# Fitting a nanobody to a YCII-related domain

This site asks a binder to handle two kinds of chemistry at once. Small hydrophobic side chains sit near acidic and basic ones on a helical surface, beside a strand whose backbone can form hydrogen bonds. The target is a YCII-related domain-containing protein from Actinomycetota, possibly one domain of a longer chain.

Target sequence: MYAVILDYIRPLDEIDAALADHVTWLDAQYAAGTFLASGRREPRVGGMIIAADVSRDVLDAALAGDPFAVRSLATHTVYEFHPSKWADGVDERLRERMS

Starting nanobody: EVQLVESGGGTVQPGGSLRLSCEVSGTIFRYLISGWDRQAPGKQRELVATIAIGGTTYYADSVKGRFAISRDKDKNTVYLEMNNLKPEDTAVYYCDVRYFRGGGSNLEPSWGQGTQVTVSS

In silico complex, binder last:
């Protein structure tokens, strides 16, 4: 399972100009089952993506298609982790996608 | 470690064509995005074109329709075909590659002297 930190490296008006394409790319990854959750960071300096337990090759290929990566608008930092504890109830759905 | 060597620059007349090459070598060949930047004297470095491993491309508006980026994975080489060149395309052109490391960096800094492109009558 992965946490991916996005850090913006360009002004927000350039980020906003590519945001619709970024969201379209996110939707494709959710449909493929590659991503579990994503959102804007607070303060607005980037984002975060929680990715399913796919191979690193699959994750890297997906991230390379991000308009924010292709247009050099953000950096992507990948952290792999192995979940070992879960909240009750919510864990059942996440565990199915993270195994 | 990744090494990059740019070549193919030169002097051409307006409307001319050039093909830049970037030979990528080293022990890490999983570069996911390849690209070209340029810097003209007294100007900021700007992104020219990129190509992702899945084939997605991006072009700066100033070069769209005139430049084409491509990758030859058999030769580990990235190309920039430049057509209908204009005086404003005069710059040093730099190639870059990107891969995602754990805790990792997205772009490596300048890797050489670049290759000079000069468009003048």
């Amino acid at each position: 399972m992965y946490a991916v930190i996005l850090d913006y490296i360009r002004p927000l008006d350039e980020i906003d100009a590519a945001l619709a394409d970024h969201v379209t790319w996110l939707d494709a990854q959710y449909a493929a089952g590659t991503f579990l959750a994503s959102g804007r960071r607070e303060p607005r300096v980037g984002g975060m993506i929680i990715a399913a337990d796919v191979s690193r090759d699959v994750l890297d290929a997906a991230l390379a298609g991000d308009p924010f990566a292709v247009r050099s608008l953000a950096t992507h930092t990948v952290y792999e982790f192995h979940p070992s504890k879960w909240a009750d109830g919510v864990d059942e759905r996440l565990r199915e996608r993270m195994s | 470690e990744v090494q990059l060597v740019e070549s193919g620059g030169g002097t051409v007349q307006p409307g001319g064509s050039l093909r830049l090459s970037c030979e990528v070598s080293g022990t890490i060949f999983r570069y996911l995005i390849s690209g070209w930047d340029r810097q003209a004297p007294g100007k900021q470095r700007e992104l020219v074109a990129t190509i992702a491993i899945g084939g997605t491309t991006y072009y700066a508006d100033s070069v769209k329709g005139r430049f084409a980026i491509s990758r030859d994975k058999d030769k580990n080489t990235v190309y920039l075909e430049m057509n209908n060149l204009k005086p404003e395309d005069t710059a040093v052109y730099y190639c870059d590659v990107r891969y995602f490391r754990g805790g990792g960096s997205n772009l490596e800094p300048s890797w050489g002297q670049g290759t000079q492109v000069t468009v003048s009558s």

All complexes here are models, and all binding outcomes are predicted from them rather than measured. Numbering runs sequentially along each chain, not by an antibody scheme. Mutations are always in the binder, and each mutant is compared with the baseline, the best design so far.

## CDR2 and the surface around target Arg71

How do Tyr58Leu and Gly103Phe together affect recognition of the target? Predicted recognition suffers badly. In the baseline, CDR2's Tyr58 packs against target Arg71, while Gly103 in CDR3 grazes target Val78. The mutant cannot be placed reliably. Leucine lacks a flat ring to lay against arginine, and phenylalanine may crowd the loop, but either could be responsible.

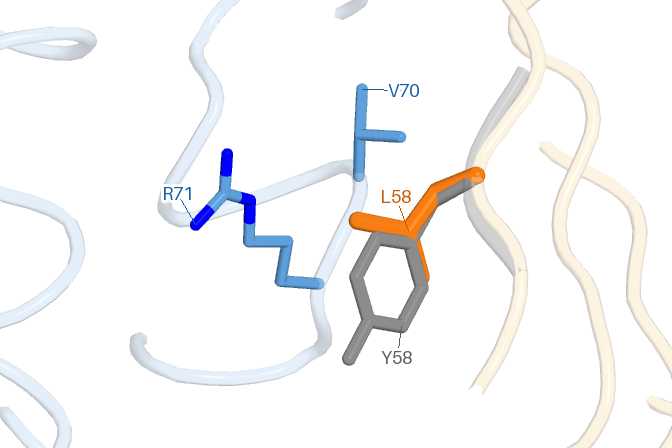
Tyr58Leu is laid onto the earlier pose near target Val70 and Arg71, with the old side chain gray, the new one orange and target residues blue. The close-ups each come from a single predicted structure, whose polar contacts are dashed; only those that persist from model to model count as bonds in the text.

What happens to binding with Thr50Ile and Tyr58Trp? It is predicted to get much weaker. Binder Thr50 hydrogen-bonds to the backbone of target Val70, which isoleucine's side chain cannot do. Tryptophan keeps a ring at 58, though a bulkier one. With no dependable pose, the two effects cannot be separated.

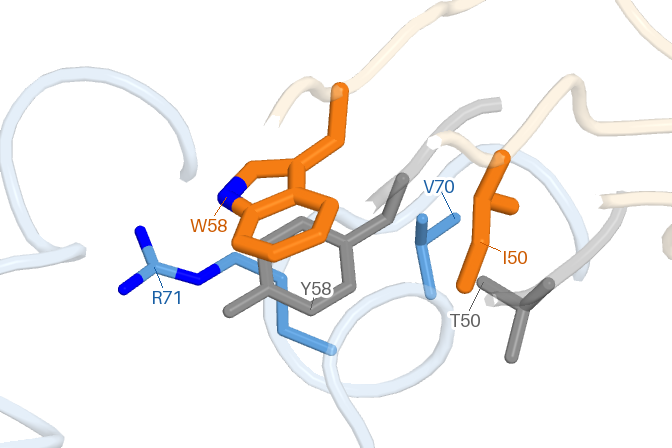
Tyr58Trp and Thr50Ile are shown with target Val70 and Arg71.

## CDR3 and CDR1 along the helical surface

Does the Phe100Tyr and Leu107Ile mutant enhance binding? No, it reduces predicted binding. Binder Phe100 packs against target Asp60, Leu63 and His76, whereas Leu107 has no lasting contact. The added hydroxyl may fit poorly there, but the mutant's position is too uncertain to tell.

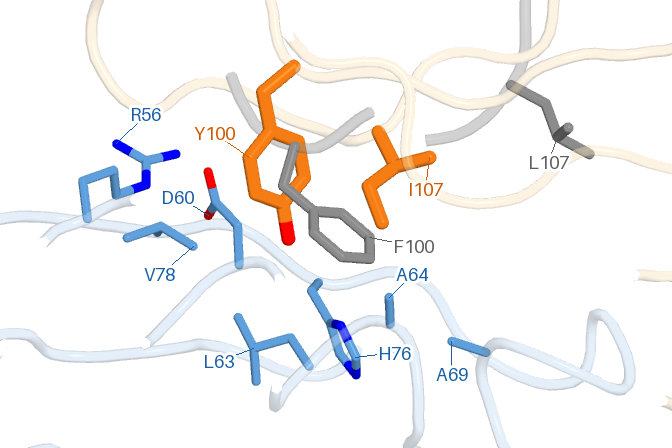
Phe100Tyr and Leu107Ile are shown with target residues including Asp60, Leu63 and His76.

What affinity change is expected from Arg98Ser with Gly104Asn? A decrease. Binder Arg98 hydrogen-bonds to target Ser72 and the backbone of Ala69, while the short serine keeps no stable contact. Asn104 only brushes target His76 and Thr77, much as glycine brushed Thr77. Lost reach at 98 is a plausible cause.

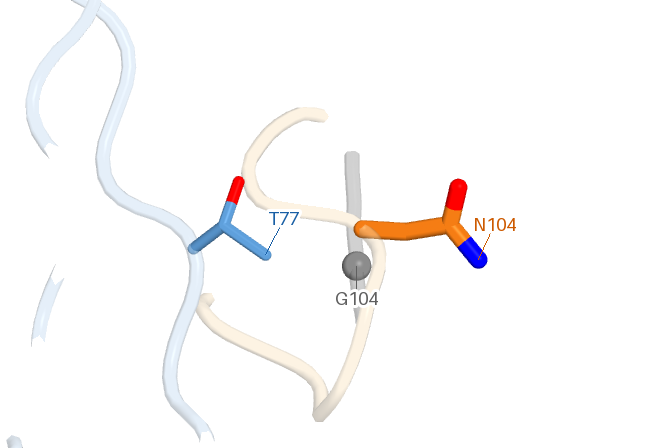
Gly104Asn is shown beside target Thr77.

Is Leu32Ile with Gly104Ile neutral for binding? No, it is predicted to be detrimental. CDR1's Leu32 rests against target Asp60, and Gly104 lightly touches target Thr77. Both replacements branch close to the backbone, which might restrict the loops, but the model settles on no clear arrangement.

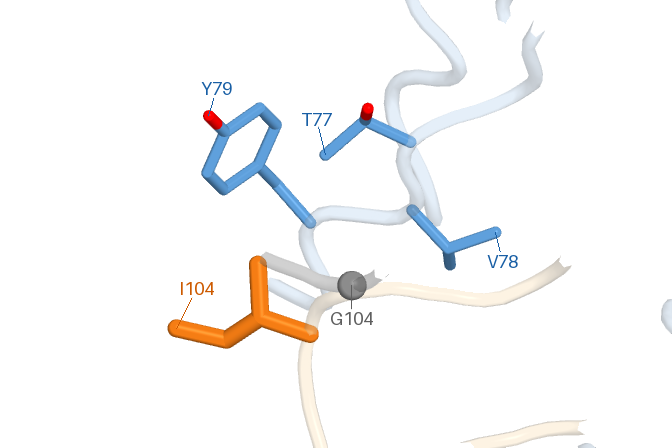
Gly104Ile is shown with target Thr77, Val78 and Tyr79.

What do Arg30Glu and Phe100Lys do to recognition? It suffers in the prediction, and the pose shifts. Binder Arg30 forms a salt bridge with target Asp57, and the like-charged glutamate loses that contact. Lys100 gains a salt bridge to target Asp60, though close to the positive Arg56, and binder Ser105 gains a hydrogen bond to the target's Val78 backbone. The loss at 30 may outweigh these gains.

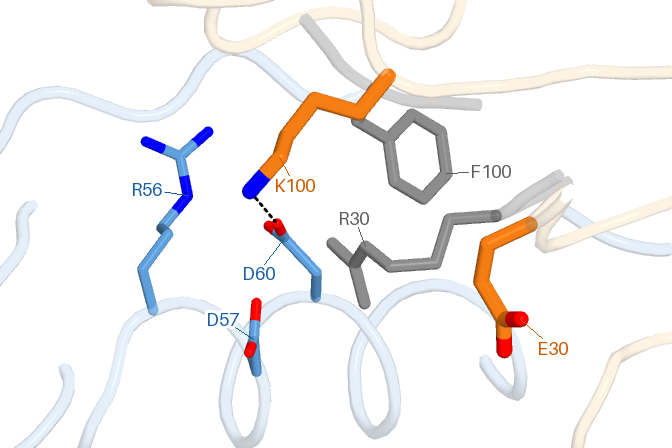
Phe100Lys and Arg30Glu are shown with target Arg56, Asp57 and Asp60, with the old binder laid onto the new pose.

What happens with Phe100Arg alone? Predicted binding improves, and this mutant becomes the baseline. Arginine gives up the ring's packing on target Leu63 and His76 but forms a salt bridge with Asp60, despite the nearby positive charge of target Arg56. Further along CDR3, the Gly104 backbone now hydrogen-bonds to Arg56, and Ser105 bonds to the backbone of target Val78. Pairing charges thus seems to help seat the loop. Lysine made the same bridge, but in a mutant lacking Arg30.

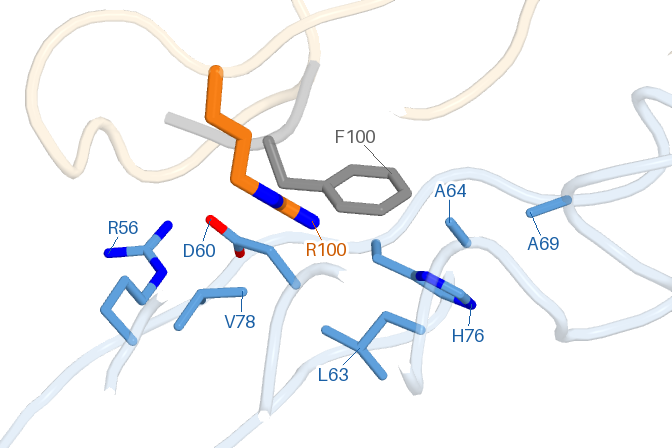
Phe100Arg is shown with target residues including Arg56, Asp60, Leu63 and His76.

Does Arg98Lys with Gly104Ser enhance binding? Yes, according to the prediction, and both are carried forward. Lys98 loses arginine's hydrogen bond to the target's Ala69 backbone and only skims Ala69 and Ser72. Ser104 retains the backbone bond to target Arg56, and binder Asn106 gains one to the backbone of target His76. The loop may sit better, though neither mutation can take sole credit.

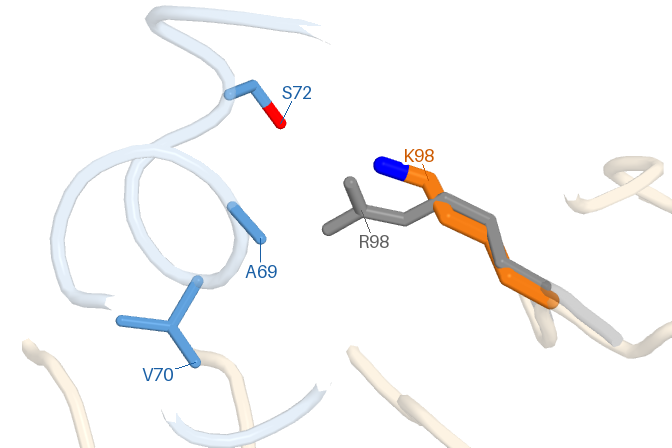
Arg98Lys is shown with target Ala69, Val70 and Ser72.

What is the expected affinity change for Lys98Tyr with Arg100His? A large decrease. Histidine is shorter than arginine and mostly uncharged, so it is unlikely to preserve the salt bridge to target Asp60. Tyrosine puts a rigid ring where lysine lightly met target Ala69 and Ser72. No trustworthy pose emerges to show which matters more.

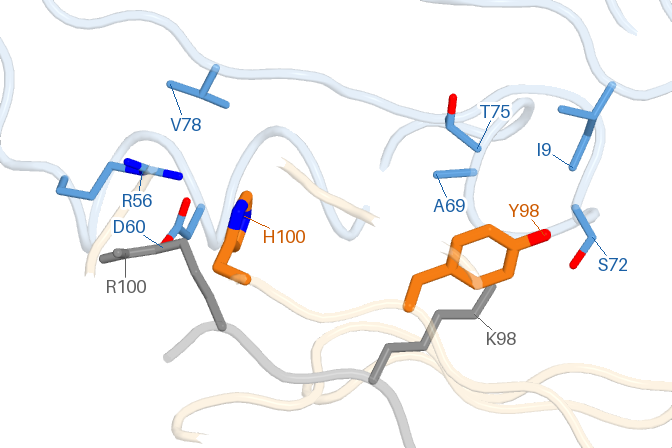
Arg100His and Lys98Tyr are shown with target residues including Arg56, Asp60, Ala69 and Ser72.

## The target's strand and neighboring loop positions

Is Ile53Asn with Ser105His a neutral change? No, the prediction is strongly detrimental. CDR2's Ile53 covers target Ala61, a nonpolar contact that suits asparagine poorly. Ser105 hydrogen-bonds to the backbone of target Val78, where a ring might be awkward. Both explanations are tentative because the mutant's placement is unresolved.

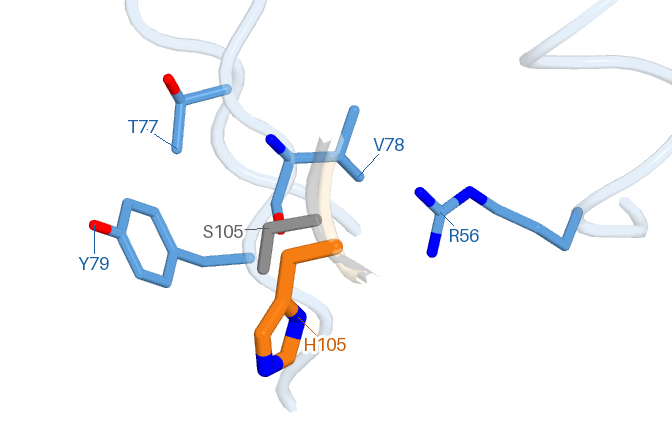
Ser105His is shown with target Arg56, Thr77, Val78 and Tyr79.

How does recognition respond to Tyr31Ile with Ser104Ala? It improves in the model, and both mutations join the baseline. Neither residue at 31 in CDR1 has a persistent target contact, and Ala104 makes the same backbone hydrogen bond to target Arg56 as serine. The contacts do not explain this gain.

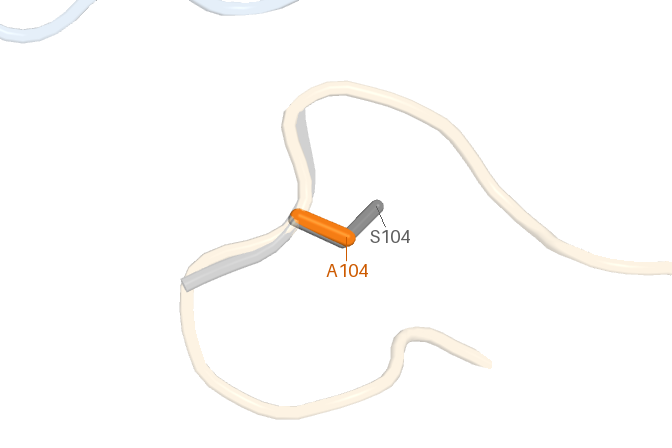
Ser104Ala is shown with no target residue close enough to draw.

What happens if we go with Asn106Glu? Predicted binding is roughly unchanged, so the baseline stays. Glutamate still packs against and hydrogen-bonds to target Thr77, but loses asparagine's bond to the His76 backbone. That bond appears dispensable here.

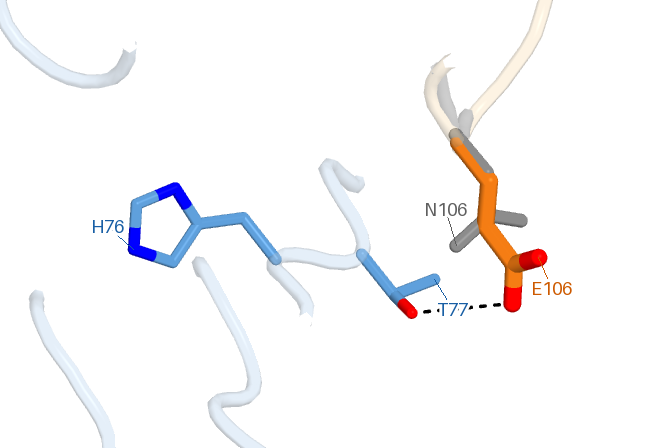
Asn106Glu is shown with target His76 and Thr77.

Does Ser105Asn combined with Asn106Glu enhance binding? No, modelled binding is essentially unaltered, and neither is kept. Asn105 preserves the backbone-to-backbone bond with target Val78, loses serine's other bond there, and packs against Val78 and Tyr79. Glu106 now only grazes target His76 and Thr77. New packing may offset the lost hydrogen bonds.

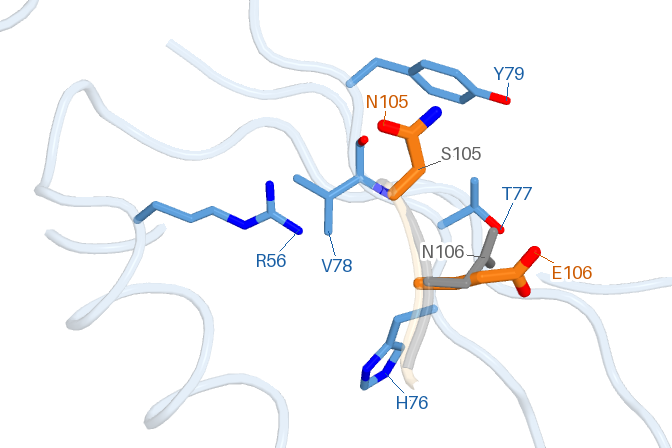
Ser105Asn and Asn106Glu are shown with target Arg56 and His76 through Tyr79.

What affinity change is expected from Gly102Asp with Ser105Asn? None to speak of, so the baseline stands. Binder position 102 stays out of steady contact. Asn105 again packs on target Val78 and Tyr79 and keeps the bond between backbones, suggesting that this pairing matters more than serine's hydroxyl.

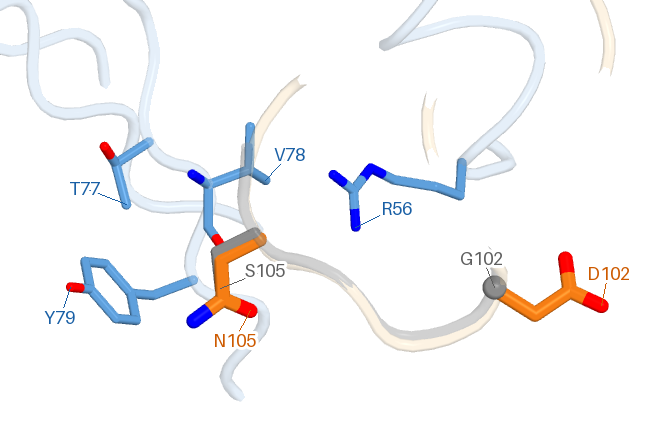
Ser105Asn and Gly102Asp are shown with target Arg56, Thr77, Val78 and Tyr79.

## The surface from target Ala64 to Arg71

Is Thr56Ser with Tyr58Gln neutral? No, it is predicted to be very detrimental. Binder Thr56 packs on target Val70, and serine has one methyl group fewer to offer. Glutamine removes the ring that lies against target Arg71. Lost packing is a reasonable guess, although the model cannot position this mutant with confidence.

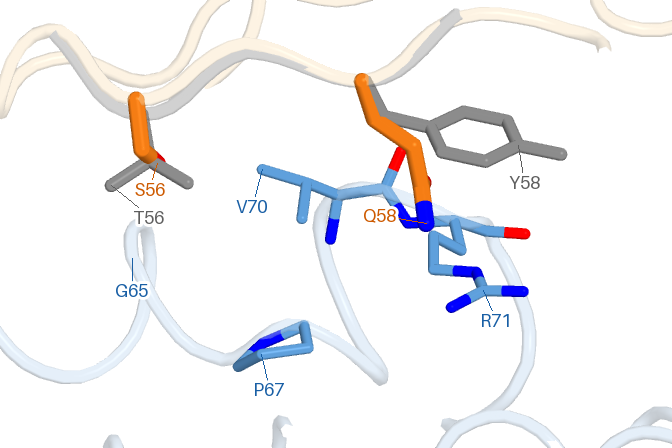
Tyr58Gln and Thr56Ser are laid onto the earlier pose near target Gly65, Pro67, Val70 and Arg71.

What effect do Ile33Asp and Arg100Gly have on recognition? Predicted recognition falls sharply. CDR1's Ile33 covers target Ala64 and Ala69, which offer no partner for aspartate's charge. Glycine at 100 cannot form the salt bridge to target Asp60. Either change could explain why no convincing pose is found.

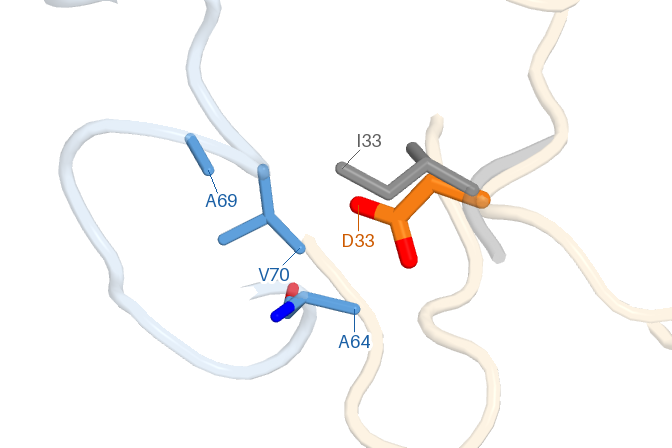
Ile33Asp is laid onto the earlier pose near target Ala64, Ala69 and Val70.

## What the target wants

The best design carries Tyr31Ile, Arg98Lys, Phe100Arg and Gly104Ala. It is predicted to bind far better than the starting nanobody, with a confidently modelled interface.

Final nanobody: EVQLVESGGGTVQPGGSLRLSCEVSGTIFRILISGWDRQAPGKQRELVATIAIGGTTYYADSVKGRFAISRDKDKNTVYLEMNNLKPEDTAVYYCDVKYRRGGASNLEPSWGQGTQVTVSS

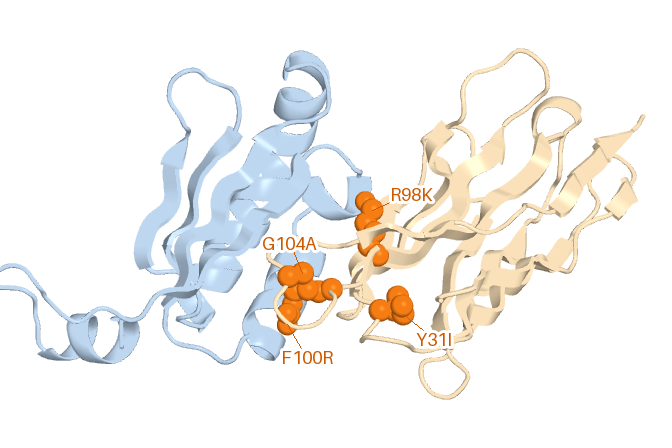
The final complex shows the target in pale blue, the binder in pale orange and the side chains that differ from the start as orange spheres.

The predictions favor positive side chains facing the target's aspartates: Arg30 for Asp57 and Arg100 for Asp60. Only Phe100Arg is a gain traced to a single mutation. Position 98 seems to suit a long, flexible hydrogen-bond donor, and Lys98 bonds to target Ser72 in the final model.

The favored design covers target Ala61, Ala64 and Ala69 with binder Ile53, Ala52 and Ile33, and rests Leu32 against target Asp60. Binder Thr50 and Thr56 meet target Val70, while Tyr58 and framework Leu47 pack on target Arg71. In CDR3, the predictions favor a small residue at 104 and backbone bonds from 104 and 105 to target Arg56 and Val78, with some freedom at 102, 105 and 106.

The predictions argue against an acid at 30, polar replacements for Ile33 or Ile53, bulk at 103 or 104, histidine at 105, and replacing Thr50, Tyr58 or Arg100. These warnings all come from paired mutations, so each remains an inference.